# Reviewing a minibinder for a mycobacterial NTF2 family protein

The target was a nuclear transport factor 2 (NTF2) family protein from an unclassified Mycobacterium. Its site combined helices, strands and loops, with charged residues among many hydrophobic ones.

Target sequence: MSAEEIVRAATTGHGSGPYREAIKMGNSPESTVRNFLASFTSRNVDDLVAYFSDDAVFIDGPRGVHRGRDAIRSEFDAELSMGFESIEIDVNSLVADGGTVMMEGVENYIIGGKPFFMETIGAFDINADGLITRWRYSYDLHQIMNQIEAAGLNVPT

Starting binder, 70 residues: MMLILLLLLVLALAANGDDEEDEEEIKQFMEYQKNPDLDPEDRKEYREAIKKMFKKVVKRFKKHDEKKKK

Predicted complex (target, then binder):
């Protein structure tokens, strides 16, 4: 058992033996979400979509709801068609209870040589097959607008 | 994700009155990003519109940086 597995067991804390068994690499809801978020660096839409169930729902803050794998693929295709130089998602904290995963993190981007970041709160539902059935995340638009203004553009209010 | 950032950047481009922007291209991007049910041909055009908007943003950043040096 790796030190990483020991720390996760201590931090997920409650449930009897079933949650210890679910802490295997790649099998628990926590591991699924961490692996999914890490896979954005590959920029491979097929790999990202494979994490979702056929009827999954992706909710991107105020931008709307994408229902089903085809809609989610189309959204990820659009997201990844931009010419950003890098994307990294840091997970600052994550709590899992059964198939529910809540996280706080930061999305980091390089656009035209300029760094941007977006702090997010995310909620995931993971089904018994280990697939994401719902991903909802929220962010603070003023945090983004302040960075746009610092980059030289006034954002309309 | 990144599209909210691009959307806000494009709104800022439109509001600042820079004559380098193509008003029709901005309008088309705004219409596509509002529609969750684009057919495959429109999805392809949307991706092209995203690339165009992104290039306008990068160009504006470079122009702004050049003015700061002066």
């Amino acid at each position: 058992m790796s030190a990483e597995e020991i720390v996760r067991a201590a931090t997920t804390g409650h449930g009897s033996g079933p949650y210890r068994e679910a802490i295997k690499m790649g099998n628990s809801p926590e591991s699924t979400v961490r692996n999914f978020l890490a896979s954005f660096t590959s920029r491979n839409v097929d790999d990202l979509v494979a994490y979702f169930s056929d009827d999954a729902v992706f909710i991107d803050g105020p931008r709307g709801v994408h229902r089903g794998r085809d809609a989610i693929r189309s959204e990820f295709d659009a997201e990844l068609s931009m010419g950003f130089e890098s994307i990294e998602i840091d997970v600052n904290s994550l709590v899992a209870d059964g198939g529910t995963v809540m996280m706080e993190g930061v999305e980091n981007y390089i656009i035209g040589g300029k760094p941007f970041f977006m702090e997010t709160i995310g909620a995931f539902d993971i089904n018994a097959d280990g697939l994401i059935t719902r991903w909802r995340y929220s962010y603070d638009l003023h945090q983004i607008m302040n960075q746009i203004e610092a980059a030289g553009l006034n954002v309309p209010t | 994700m990144m599209l909210i950032l691009l959307l806000l950047l494009v709104l800022a481009l439109a509001a600042n009155g820079d004559d380098e922007e193509d008003e029709e291209e901005i309008k088309q991007f705004m219409e596509y990003q509002k529609n969750p049910d684009l057919d495959p041909e429109d999805r392809k055009e949307y991706r092209e519109a995203i690339k165009k908007m992104f290039k306008k943003v990068v160009k504006r950043f470079k122009k702004h940086d050049e003015k700061k040096k002066k």

All structures and binding outcomes here were computed, and none was measured in a laboratory.

The binder's N-terminus reached target D60 and Y137, and its leucine-rich helix 1 lay against target M82, F116, I148 and their neighbours. Binder helix 3 ran from target S74 past M82 to K114. Each variant was made from the best design so far, initially the starting binder.

## Variant 1: R47K, R60L, F61N

Relative to the starting binder, R47K, R60L and F61N together were predicted to be detrimental to binding. In helix 3, K47 formed a salt bridge with target D77 but left S81, while L60 still met target L153. F61 had covered target K114, F116 and A151, whereas N61 only grazed the surface. Losing the ring was a plausible cause, though not an isolated one. The mutations were dropped.

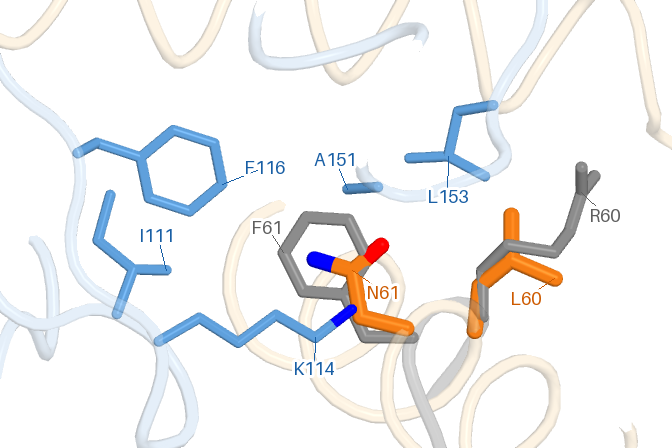
F61N and R60L near target K114, F116, A151 and L153, with old side chains gray, new ones orange and target residues blue. The close-ups each come from a single predicted structure, whose polar contacts are dashed; a bond that most other predictions lack is treated as absent in the text.

## Variant 2: M1G, L3A, F54G

What M1G, L3A and F54G did, basically, was leave predicted binding as it was. G1 lost methionine's packing but kept the backbone hydrogen bonds to target D60 and Y137. A3 retained only target R63, and G54 scarcely reached target M82. Binder L5 picked up target F84 and Y109, perhaps compensating. The starting binder stayed.

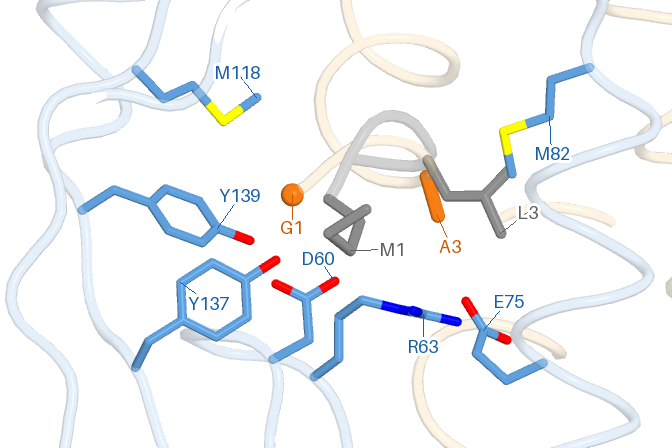
M1G and L3A near target D60, R63, M82 and Y137.

## Variant 3: M2E, F54T, F61I

With M2E, F54T and F61I, the modelled interaction was strongly disfavoured, and the set was discarded. No reliable pose emerged. Binder M2 had sat among target M82, F84, Y109 and I111, where burying a charge would probably be costly, but helix 3 also lost aromatic contacts, so the cause remained unresolved.

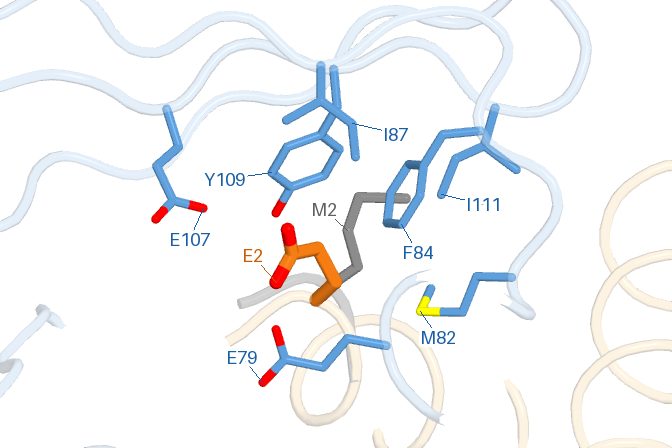
M2E near target M82, F84, Y109 and I111.

## Variant 4: F54H

In a word, the prediction for F54H was neutral. Phenylalanine in helix 3 had rested on target M82, G83, F84 and I111. The more polar histidine kept only G83, while binder L8 gained target M145. The phenyl ring thus appeared dispensable, but the mutation was not kept.

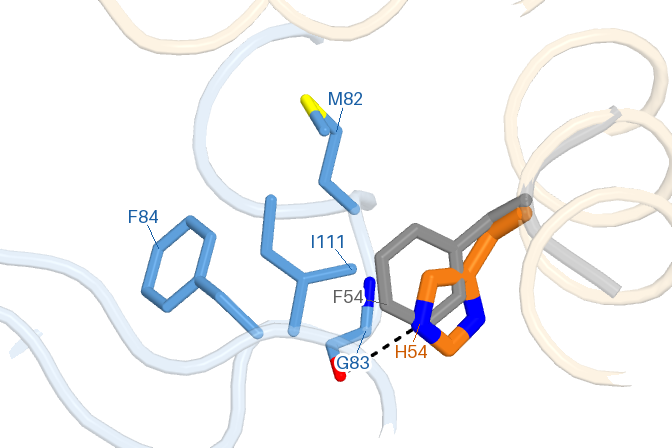
F54H near target M82, G83, F84 and I111.

## Variant 5: L5Y

When L5Y was introduced, predicted binding weakened sharply. Leucine in helix 1 had fitted between target I111, F116, I144 and I148, and the variant could not be placed with confidence. That hydrophobic pocket probably could not accommodate tyrosine's bulk or hydroxyl. L5 stayed.

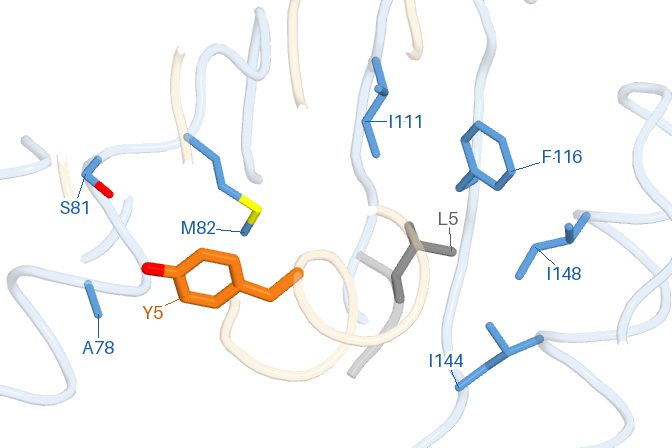
L5Y laid onto the earlier design's pose, near target I111, F116, I144 and I148.

## Variant 6: L6N, L13I, R47Q

Binding-wise, the L6N, L13I and R47Q variant was predicted to be severely impaired, and it was dropped. Its pose was uncertain. Previously, L6 had touched target M82, L13 target L153, and R47 target D77 and S81. A polar amide against methionine, or the lost positive charge near aspartate, could each have contributed.

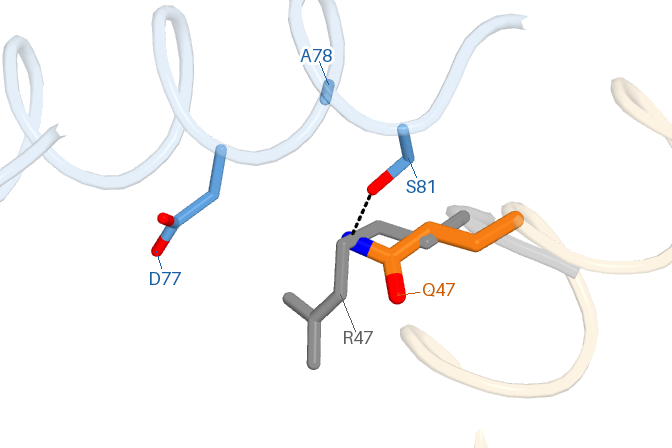
R47Q near target D77, A78 and S81.

## Variant 7: V58S

Relative to the best design so far, V58S was predicted to be neutral for binding. Valine in helix 3 had leaned on target G112, while serine only brushed I111 and G112. Binder L5 and L8 lost target I144 and I148, respectively. Close packing at position 58 seemed unnecessary, though V58 was retained.

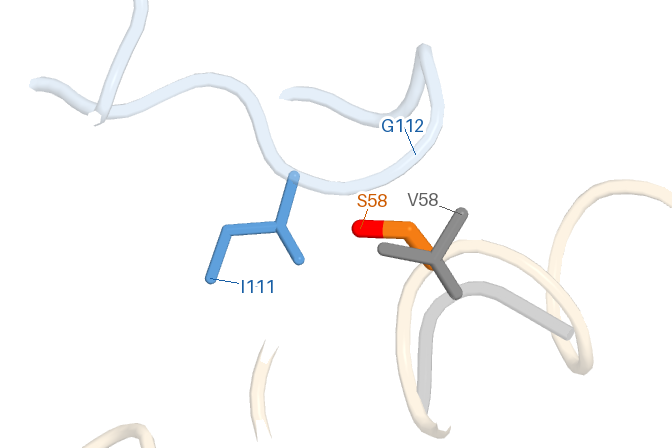
V58S near target I111 and G112.

## Variant 8: D65F

What D65F did was reduce predicted binding. Aspartate, late in helix 3, had formed a salt bridge with target K114. Phenylalanine could not pair with that charge and hardly reached the target, which likely explained the decline. Binder L8 also gained target M145, and binder L5 lost target I144. D65 stayed.

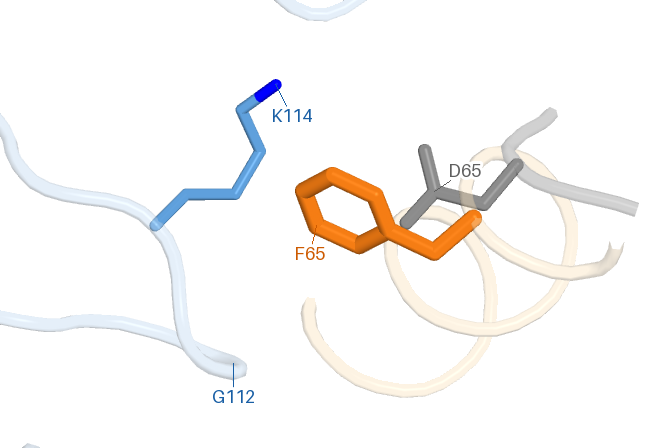
D65F near target G112 and K114.

## Variant 9: L3A, L8A, F54G

Under L3A, L8A and F54G, the computed interaction was disfavoured. A3 and G54 shed contacts as in the neutral variant 2, while A8 in helix 1 largely lost leucine's hold on target I144 and I148. This suggested that L8 supplied useful hydrophobic cover, although the two variants also differed at position 1. Nothing was carried forward.

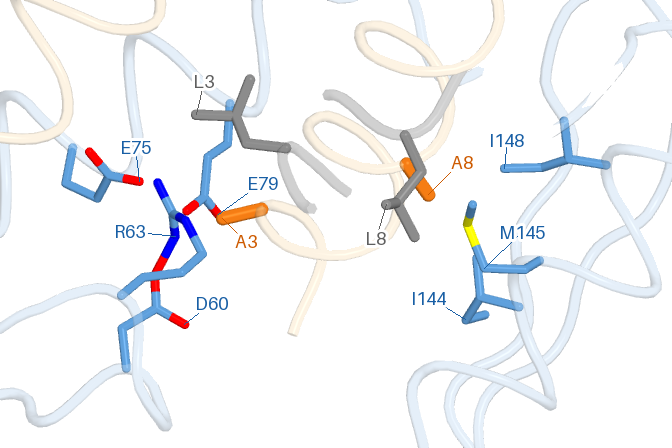
L3A and L8A near target R63, E79, I144 and I148.

## Variant 10: F54V

Summed up in a word, the prediction for F54V was better. Valine gave up target G83 and F84 but held M82 and I111, and binder H64 gained target A151. A compact hydrophobic group may have fitted more comfortably than phenylalanine while preserving packing that glycine and histidine had lost. This became the best design so far.

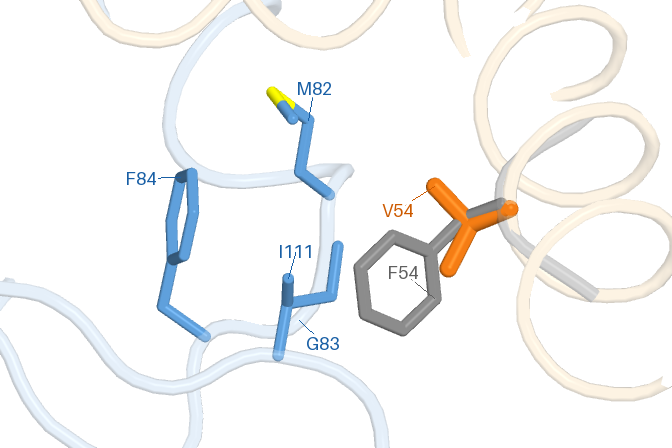
F54V near target M82, G83, F84 and I111.

## Variant 11: M1G, K51R, H64Y

When M1G, K51R and H64Y were added, predicted binding improved. G1 kept its backbone hydrogen bonds to target D60 and Y137 but lost methionine's packing. Binder M2 gained target F40 and I87, perhaps using the vacated space, while the N-terminal backbone bonds to target E79 disappeared.

In helix 3, R51 settled against target S81, which lysine had only skimmed, and Y64 met target A151 and G152 as histidine had. No single mutation could be credited. All three joined F54V in the best design so far.

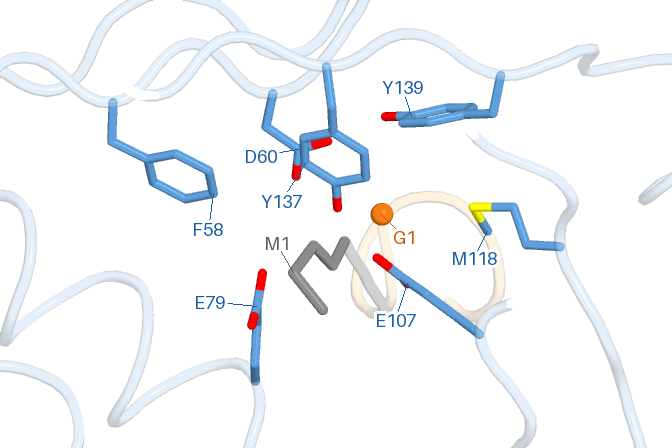
M1G near target D60, E79, E107 and Y137.

## Variant 12: K68N

In terms of predicted binding, the K68N variant was essentially unchanged. Neither residue, near the end of helix 3, made lasting contact with the target, so the charge there probably mattered little. The mutation was not kept.

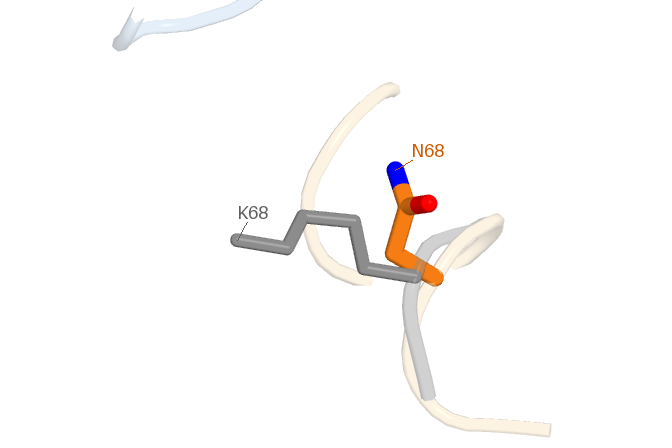
K68N, with no target residue close enough to be drawn.

## Variant 13: D22I

Compared with the best design so far, D22I was predicted to be detrimental to binding. Neither residue in helix 2 steadily touched the target, so direct contacts offered no explanation. However, binder R43 lost its salt bridge to target D70 and its hydrogen bond to target S74, suggesting an indirect effect on helix 3. D22 stayed.

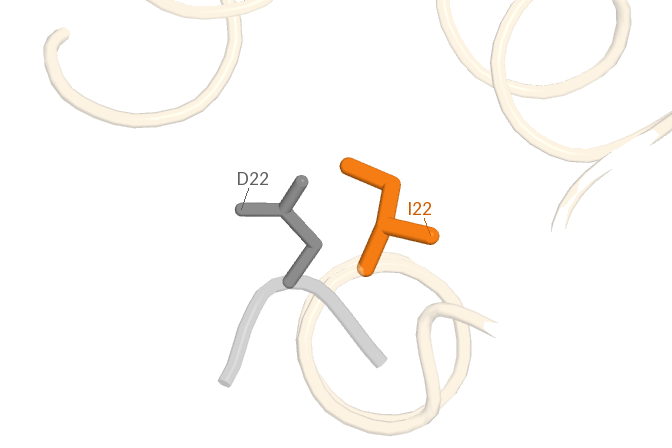
D22I, with no target residue near enough to be shown.

## Variant 14: L11Y, V58L, F61V

What L11Y, V58L and F61V did was greatly reduce predicted binding, and they were discarded. Y11 still lay on target P156, L58 added target I111, and V61 lost target F116 while keeping K114 and A151. Removing the ring at position 61 was again a suspect, but these modest changes did not fully explain so large a drop.

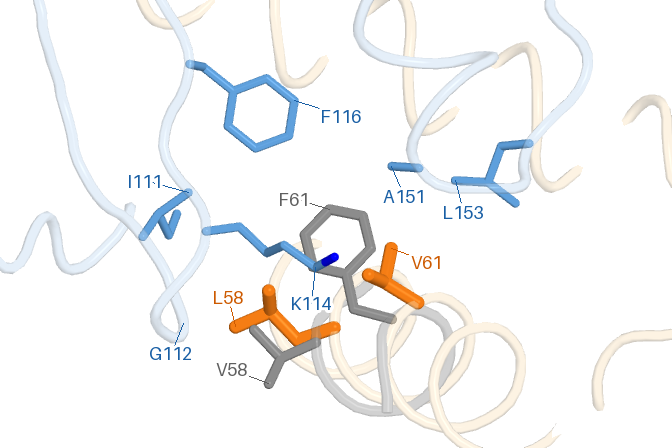
F61V and V58L near target I111, G112, K114, F116 and A151.

## Variant 15: V58F

Under V58F, the modelled interaction was disfavoured. Phenylalanine reached beyond target G112 to I111 and K114, and binder F61 gained target L153, so additional contact did not mean improvement. Since serine had been tolerated earlier, the ring may have crowded this spot. V58 stayed.

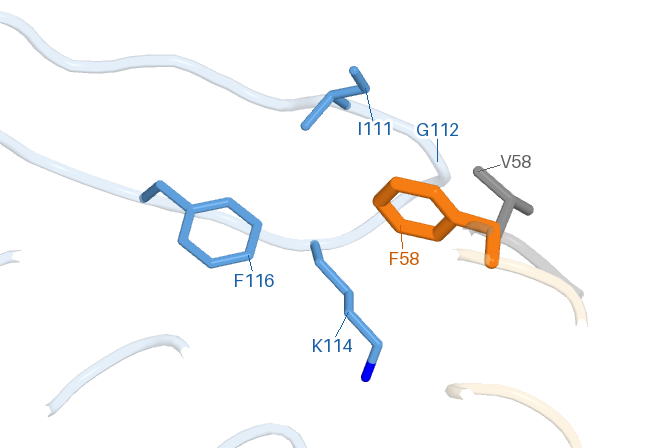
V58F near target I111, G112, K114 and F116.

## Variant 16: L3F, L9K, R47N

In short, the prediction for L3F, L9K and R47N was far worse, and the set was dropped. No dependable pose was found. L3 had nestled among target R63, A78, E79 and M82, L9 against target I148, and R47 against target D77 and S81. Extra bulk, a charge on hydrophobic surface or the loss of arginine could each have been responsible.

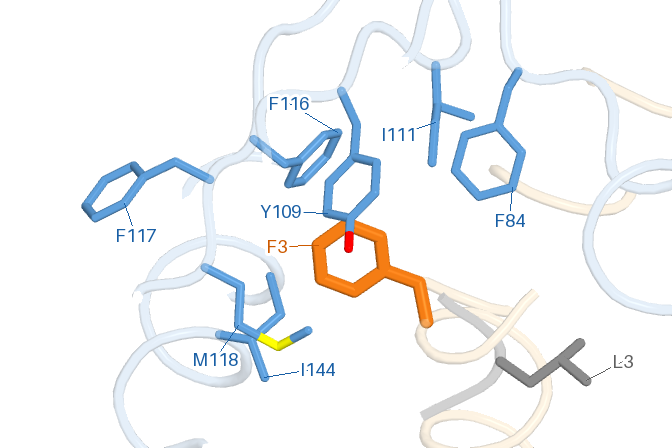
L3F with target F84, Y109, I111, F116 and M118.

## The resulting design: M1G, K51R, F54V, H64Y

Variant 11 was the best overall, with a confidently modelled interface and far better predicted binding than the starting binder.

Final sequence: GMLILLLLLVLALAANGDDEEDEEEIKQFMEYQKNPDLDPEDRKEYREAIRKMVKKVVKRFKKYDEKKKK

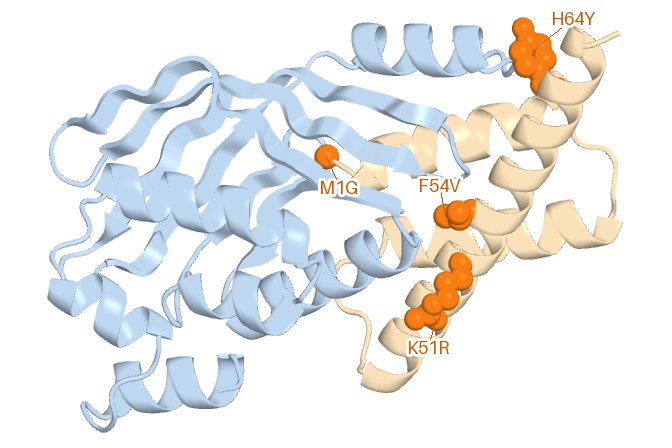
The final complex, with the target pale blue, the binder pale orange and side chains that differ from the start as orange spheres.

## What this target wants from a binder

The predictions favoured a hydrophobic helix 1, with M2 against target F40, F84 and Y109, leucine at position 5 against target F116 and I148, and probably leucine at position 8 against target I144. Glycine sufficed at position 1, where the backbone bonded to target D60 and Y137.

On helix 3, they favoured compact, hydrophobic valine at position 54, a small side chain at 58, and aspartate at 65 opposite target K114. An aromatic ring at 61 also seemed useful, although it was only ever replaced alongside other mutations. R51 and Y64 likewise had support only as part of a group.

The predictions argued against tyrosine at position 5, phenylalanine at 58 or 65, and isoleucine at 22, even though that position lay outside the interface. Less certainly, they discouraged polar or charged residues at positions 2, 6 and 9, which faced hydrophobic parts of the target.